Client: The site I care about has a tyrosine on one of its strands, with leucines nearby. The target is a cyclophilin TM1367-like domain-containing protein from Nitrososphaerota.

Target sequence: MPLIIEISNKGVIECEIIRHLSPITTTIILRGLPLKDRIHRLGENLIYVETGLTIGAEKQRSRFKRGEMAYLTSNGSVCIFINDSAPISAMNPIGVVKSNLQLAESAQTGAVMILRHIN

Starting minibinder, 67 residues: MLSAEDRLVLAMAVHKVSEDAATPEEFDRLIDAEIERLIAAERRGLAPGRASRRALREYVRRLLARQ

Here is the predicted structure of the unmutated complex.
């Protein structure tokens, strides 16, 4: 399922939600779009948005590569990995970035991020 | 000893609150609210094995001391 991440005044990041990775999680997230927040960063490893959703563990992995997307159940965040991670936390895998991930790396503090359907 | 997940979500909380808080008193209030949110997630089964409130607060102090 293709989605975009729109970063104010910067452009769009193309994403693909892969339902079979986490069927329940991906369904709930897709129904909850659009998701809008200021860009949150954790160092050089990931960016994230808090969704306000309540979703339990599903097919979790603890290792993710640059461009992978996952949902962290304990604080309700959709995370996008901008560097490969060491094992950090079990998360529900939900998809991948397809293009333009570098826009997230270069976005300034306070930039608004919108995860939304293409149409 | 905090789990990898507890360390992650506390680092996320500290980072977020540091961006939002204008004063040390506001930081303390906001970080305590974040910790209560994390504890509530454990009670709801979303974060099994989460450390106690006291342990989470102590780790926050350690994160701040490293800055």
């Amino acid at each position: 399922m293709p989605l975009i991440i729109e970063i104010s005044n910067k452009g769009v990041i193309e994403c693909e939600i892969i339902r079979h990775l986490s069927p329940i999680t991906t369904t709930i997230i897709l129904r909850g779009l659009p998701l809008k927040d200021r860009i949150h960063r954790l160092g050089e490893n990931l960016i994230y948005v808090e969704t306000g959703l309540t979703i339990g563990a599903e097919k979790q992995r603890s290792r993710f590569k640059r461009g992978e997307m996952a949902y962290l159940t304990s604080n309700g965040s959709v995370c996008i990995f901008i560097n490969d991670s060491a094992p950090i936390s079990a998360m529900n895998p939900i998809g991948v970035v397809k293009s333009n991930l570098q826009l997230a790396e270069s976005a300034q503090t306070g930039a608004v991020m919108i995860l939304r359907h293409i149409n | 000893m905090l789990s990898a997940e507890d360390r992650l979500v506390l680092a996320m909380a500290v980072h977020k609150v540091s961006e939002d808080a204008a004063t040390p008193e506001e930081f303390d209030r906001l970080i305590d609210a974040e910790i209560e949110r994390l504890i509530a997630a454990e009670r709801r089964g979303l974060a099994p094995g989460r450390a106690s409130r006291r342990a989470l607060r102590e780790y926050v102090r350690r994160l701040l001391a490293r800055q």

How do they meet?

Consultant: Every structure and outcome here is a model's prediction, with nothing measured. That tyrosine is target Y48. The binder's first helix lays M12 against it and L8 against target L72 and I88, while binder K16 and R37 pair with target E50. Each mutant is compared with the template, the best design so far.

Client: Describe how the binder's A11->M mutant binds compared with the template.

Consultant: It is predicted to bind much as the template does. On the first helix, alanine only grazes target L42, and the longer methionine does no more. We keep alanine.

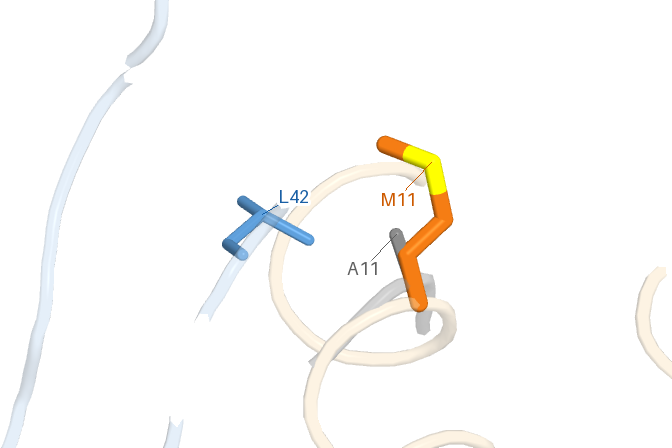
A11->M beside target L42, with the old side chain gray, the new one orange and target residues blue. These views use one predicted model apiece and draw its polar contacts as dashes; only those that persist from model to model count as bonds in the text.

Client: Does D20->L make a better or a worse binder?

Consultant: A better one by prediction, so it becomes the template. Aspartate on the first helix forms a salt bridge with target R38, whereas leucine makes no steady contact. Binder K16 also leaves target H40, and binder R50 loses its hydrogen bond to target S74. These losses don't explain the gain.

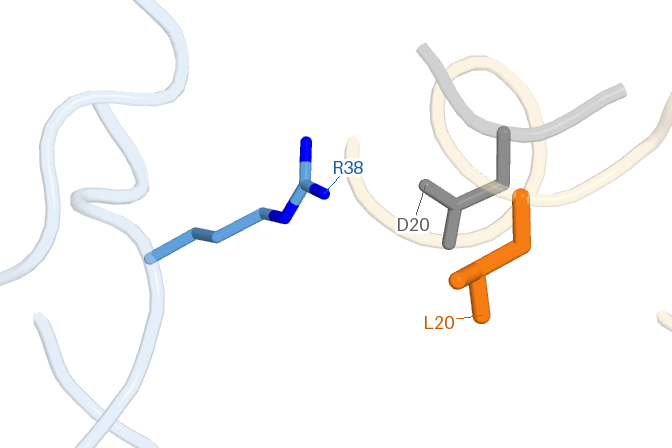
D20->L with target R38.

Client: What does E5->Q do to affinity?

Consultant: It leaves predicted affinity about the same. Early in the first helix, glutamate hydrogen-bonds to target S74 and rests against S89. Glutamine bonds to both serines and reaches L72, but binder H15 loses its bond to the target R41 backbone. The shifts may cancel, and E5 stays.

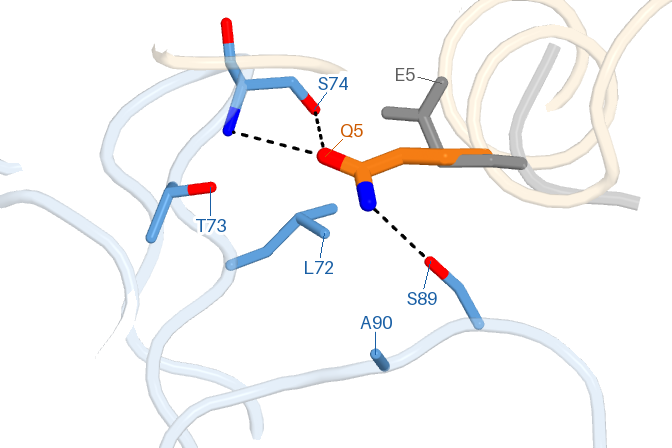
E5->Q with target L72, S74 and S89.

Client: Is binding lower or higher after E5->L with M12->Q?

Consultant: Far lower in the prediction, with no reliable pose. Leucine cannot make glutamate's hydrogen bond to target S74, and glutamine puts a polar amide where methionine lies against target Y48 and L72. Either could be costly, so we cannot apportion blame. Both are dropped.

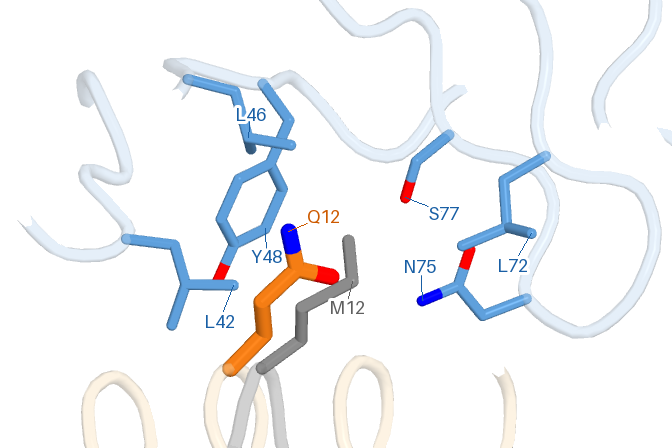
M12->Q, laid onto the earlier design's pose, with target L42, Y48 and L72.

Client: Would E5->P be preferred over the template?

Consultant: No, neither is predicted to bind better, so the template stands. Proline only brushes target S74 and S89, while binder L8 gains contact with target I88. Glutamate's hydrogen bond seems dispensable here, and proline is often tolerated near the start of a helix.

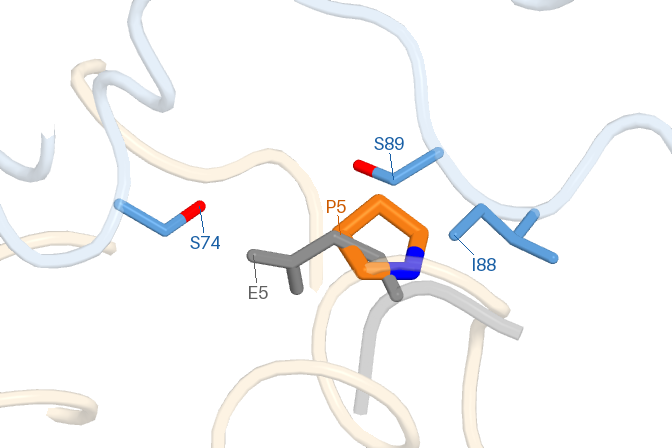
E5->P with target S74, I88 and S89.

Client: How does H15->E compare with the template?

Consultant: It is predicted to bind more tightly, and we carry it forward. Histidine, midway along the first helix, lies against target H40 and bonds to the R41 backbone. Glutamate instead rests on target L42 and bonds to the G43 backbone, and binder M12 now reaches L42 too. A carboxylate suits a backbone NH, which may help seat the helix.

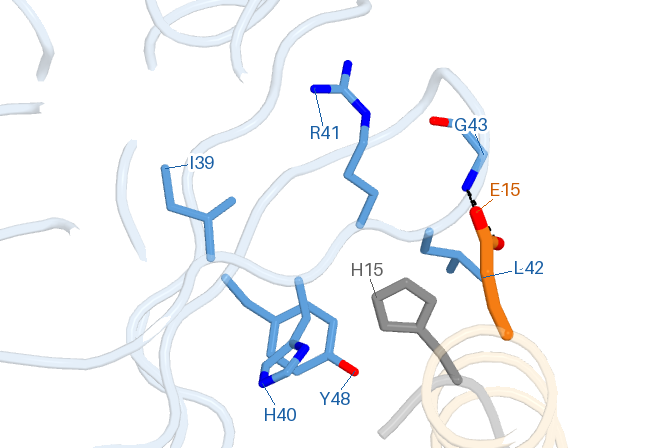
H15->E with target H40, R41, L42 and G43.

Client: Do L38->F and L46->F together make a better or a worse binder?

Consultant: A far worse one, as modelled, so both leucines stay. On the second helix, binder F38 presses on target S74, which leucine hardly reaches. In the following loop, binder F46 keeps leucine's contact with target T54 and its backbone bonds to T73 and S74, and adds I55. The rings may be too bulky, but neither is tested alone.

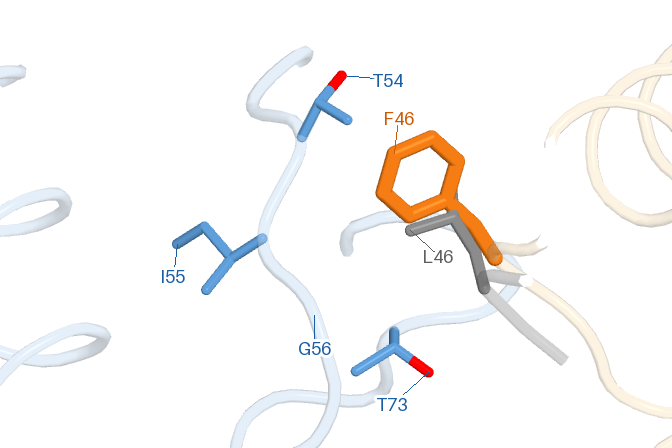
Binder L46->F with target T54, I55 and T73.

Client: What do L8->I and E15->R together do to affinity?

Consultant: They sharply reduce predicted affinity, and neither is kept. Isoleucine trades leucine's contact with target L72 for L42 and I88. Arginine gives up glutamate's hold on target L42 and G43 and bonds to the R41 backbone. Losing that hold is a plausible cause, though isoleucine may contribute.

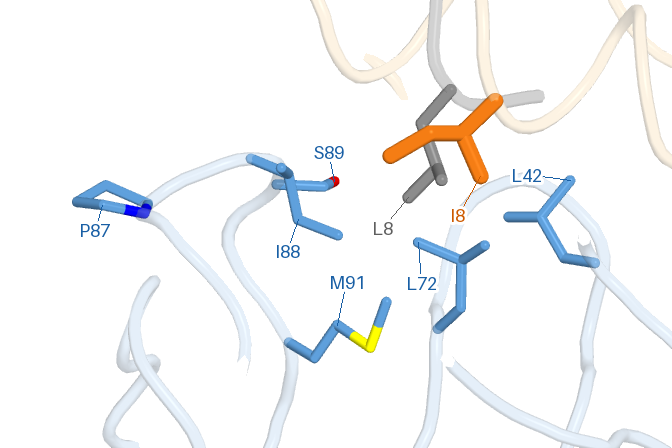
L8->I with target L42, L72 and I88.

Client: Is binding lower or higher after E15->Y?

Consultant: Predicted binding is far lower, so glutamate stays. Tyrosine lies against target L42 and G43 but loses the hydrogen bond to the G43 backbone. This suggests that covering the spot cannot substitute for a well-placed acceptor.

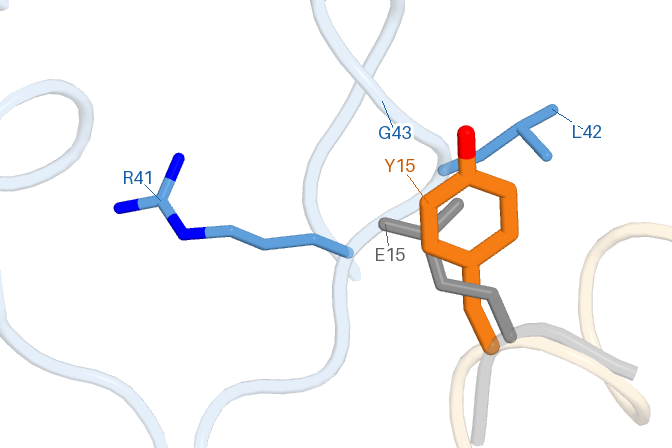
E15->Y with target R41, L42 and G43.

Client: Would A4->L be preferred over the template?

Consultant: No, their predicted binding is comparable. At the start of the first helix, both side chains merely skim target I88 and S89, so the added bulk finds little to bury. We keep A4.

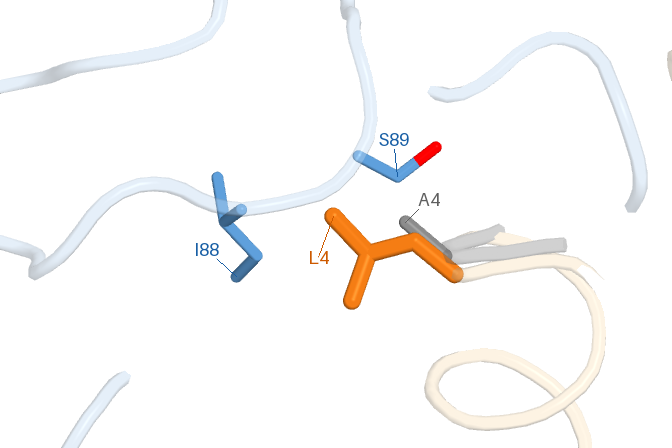
A4->L with target I88 and S89.

Client: Describe how E5->D binds compared with the template.

Consultant: More tightly, by prediction, making it the new template. Glutamate spreads over target L72, S74 and S89, bonding only to S74. Aspartate bonds to both serines, and binder R44 gains a hydrogen bond to target T54. Glutamine also bonds to both serines without benefit, so aspartate's shorter reach, perhaps combined with its charge, may be what matters.

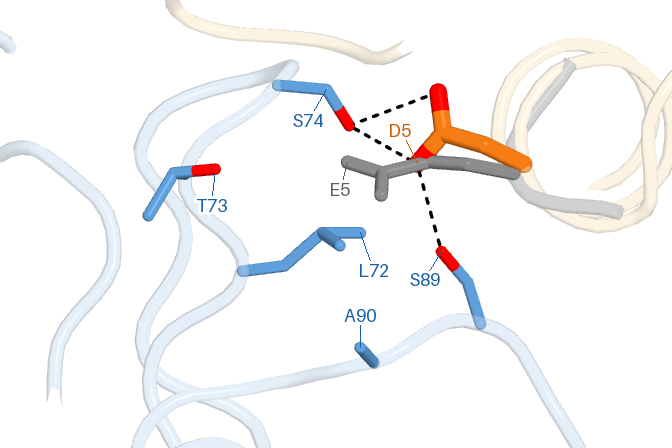
E5->D with target L72, S74 and S89.

Client: Does V9->T make a better or a worse binder?

Consultant: Neither; it stays comparable in the model. These similarly shaped side chains sit on the first helix just at the edge of target L72, S74 and N75, and threonine's hydroxyl finds no steady partner there. V9 remains.

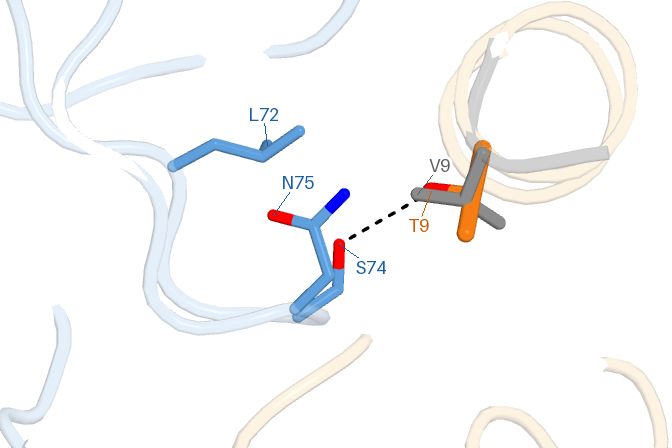
V9->T with target L72, S74 and N75.

Client: What do E19->S and R66->A together do to affinity?

Consultant: They raise predicted affinity, and both enter the template. Late in the first helix, glutamate lies against target T109 and bonds to the G110 backbone, while serine scarcely meets T109. Position 66, on the third helix, has no steady target contact either way. The contacts don't account for the gain, and neither change can take sole credit.

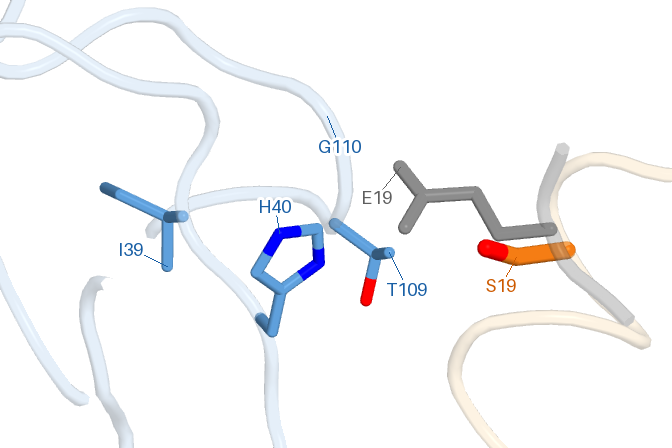
E19->S with target H40, T109 and G110.

Client: Is binding lower or higher after A11->L?

Consultant: Far lower, as computed, so alanine stays. Leucine presses on target L42, which alanine only grazes, and binder E15 loses both L42 and its bond to G43. The branched side chain probably crowds E15 out. Methionine's tolerance here may reflect its flexibility, or that its template still has H15.

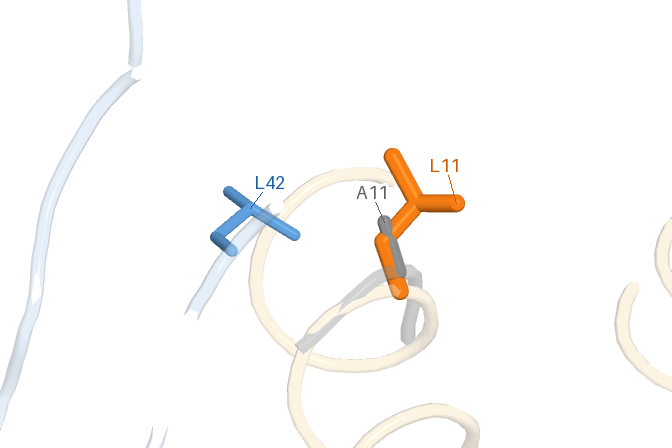
A11->L beside target L42.

Client: Would L8->M be preferred over the template?

Consultant: No, the template is predicted to bind better and is retained. Leucine sits against target L72, I88 and S89. Methionine keeps I88 but shifts to L42 and M91, and binder L46 loses its backbone bond to target S74. The longer, unbranched chain seems a poorer fit for this hydrophobic patch.

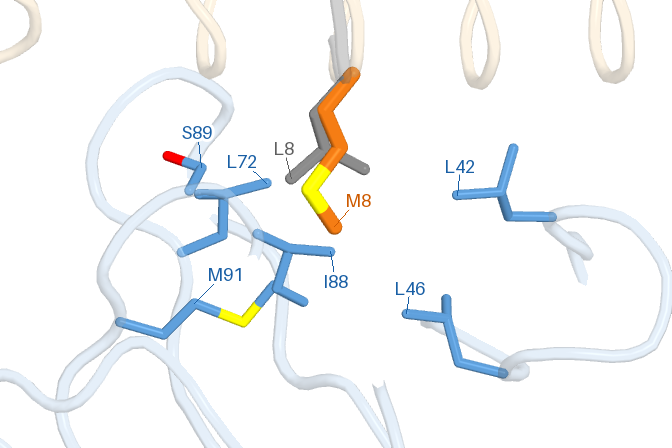
L8->M with target L42, L72, I88 and M91.

Client: How does the mutant with L8->V and S19->N compare with the template?

Consultant: It is expected to bind about equally, so the template is unchanged. Valine holds target I88 and S89 but no longer reaches L72, while asparagine meets target T109 more fully than serine does. Both may be neutral, or one may offset the other.

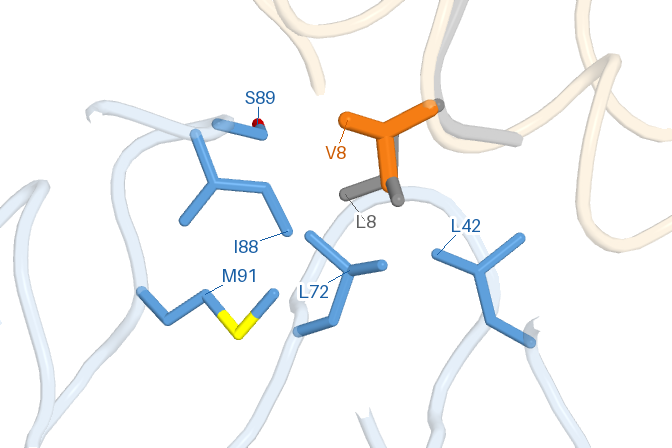
L8->V with target L72, I88 and S89.

Client: Does D6->E make a better or a worse binder?

Consultant: A better one in the prediction, and it joins the template. Neither side chain steadily contacts the target, and binder L46 loses its backbone bond to target S74, so the interface offers no explanation. Glutamate generally favors helices more than aspartate does and might steady the first helix.

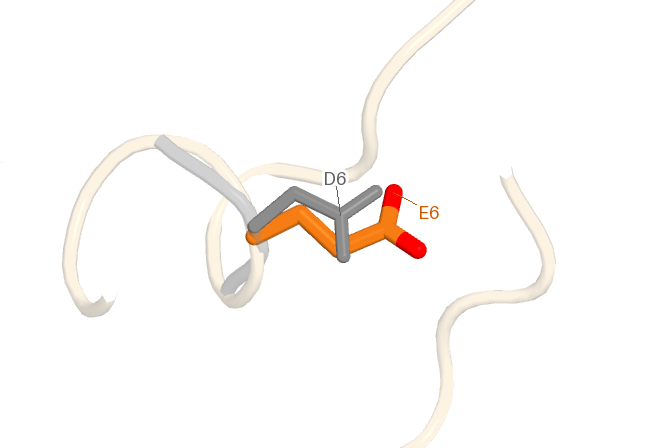
D6->E, with no target residue close enough to be drawn.

Client: What does R37->K do to affinity?

Consultant: It leaves predicted affinity essentially alone. Arginine on the second helix forms a salt bridge with target E50, while lysine makes no steady contact. That bridge seems expendable, perhaps because binder K16 also pairs with E50. We keep R37.

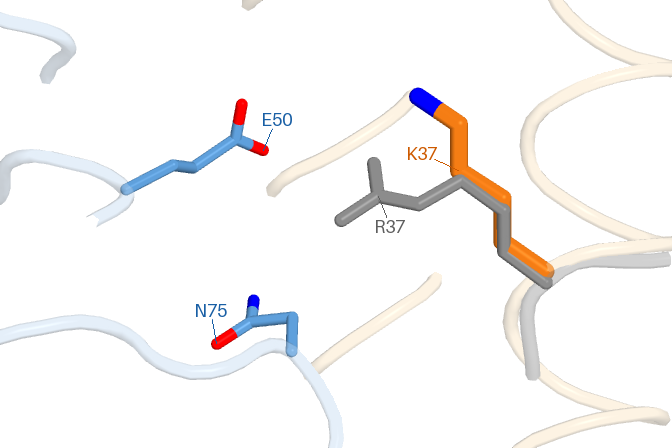
R37->K with target E50 and N75.

Client: Which design is best overall?

Consultant: The one carrying E5->D, D6->E, H15->E, E19->S, D20->L and R66->A. It is predicted to bind far better than the starting design, with a confidently modelled interface.

Final sequence: MLSADERLVLAMAVEKVSSLAATPEEFDRLIDAEIERLIAAERRGLAPGRASRRALREYVRRLLAAQ

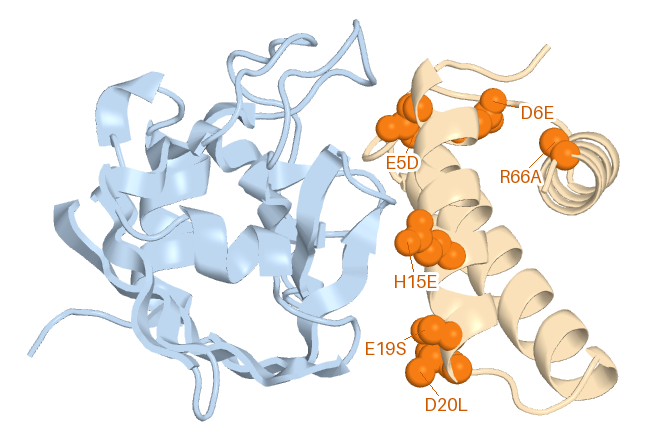
The final complex, with the target pale blue, the binder pale orange and side chains that differ from the start as orange spheres.

Client: What does this target want from a binder?

Consultant: The predictions favor a first helix with a hydrophobic middle between short or moderate-length acidic side chains. In the middle, binder L8 meets target L72 and I88, and M12 covers target L42, Y48 and L72, though M12 is never changed alone. On either side, aspartate at 5 bonds to target S74 and S89, and glutamate at 15 to the G43 backbone. Binder K16 pairs with target E50, while R44 and L46 hold target T54 and T73.

Positions 4, 9 and 37 tolerate the changes tried, and the binder's salt bridge to target R38 appears unnecessary. The predictions favor keeping 11 small and avoiding leucine there, methionine at 8, tyrosine at 15, and the pairings L5 with Q12, I8 with R15, and F38 with F46.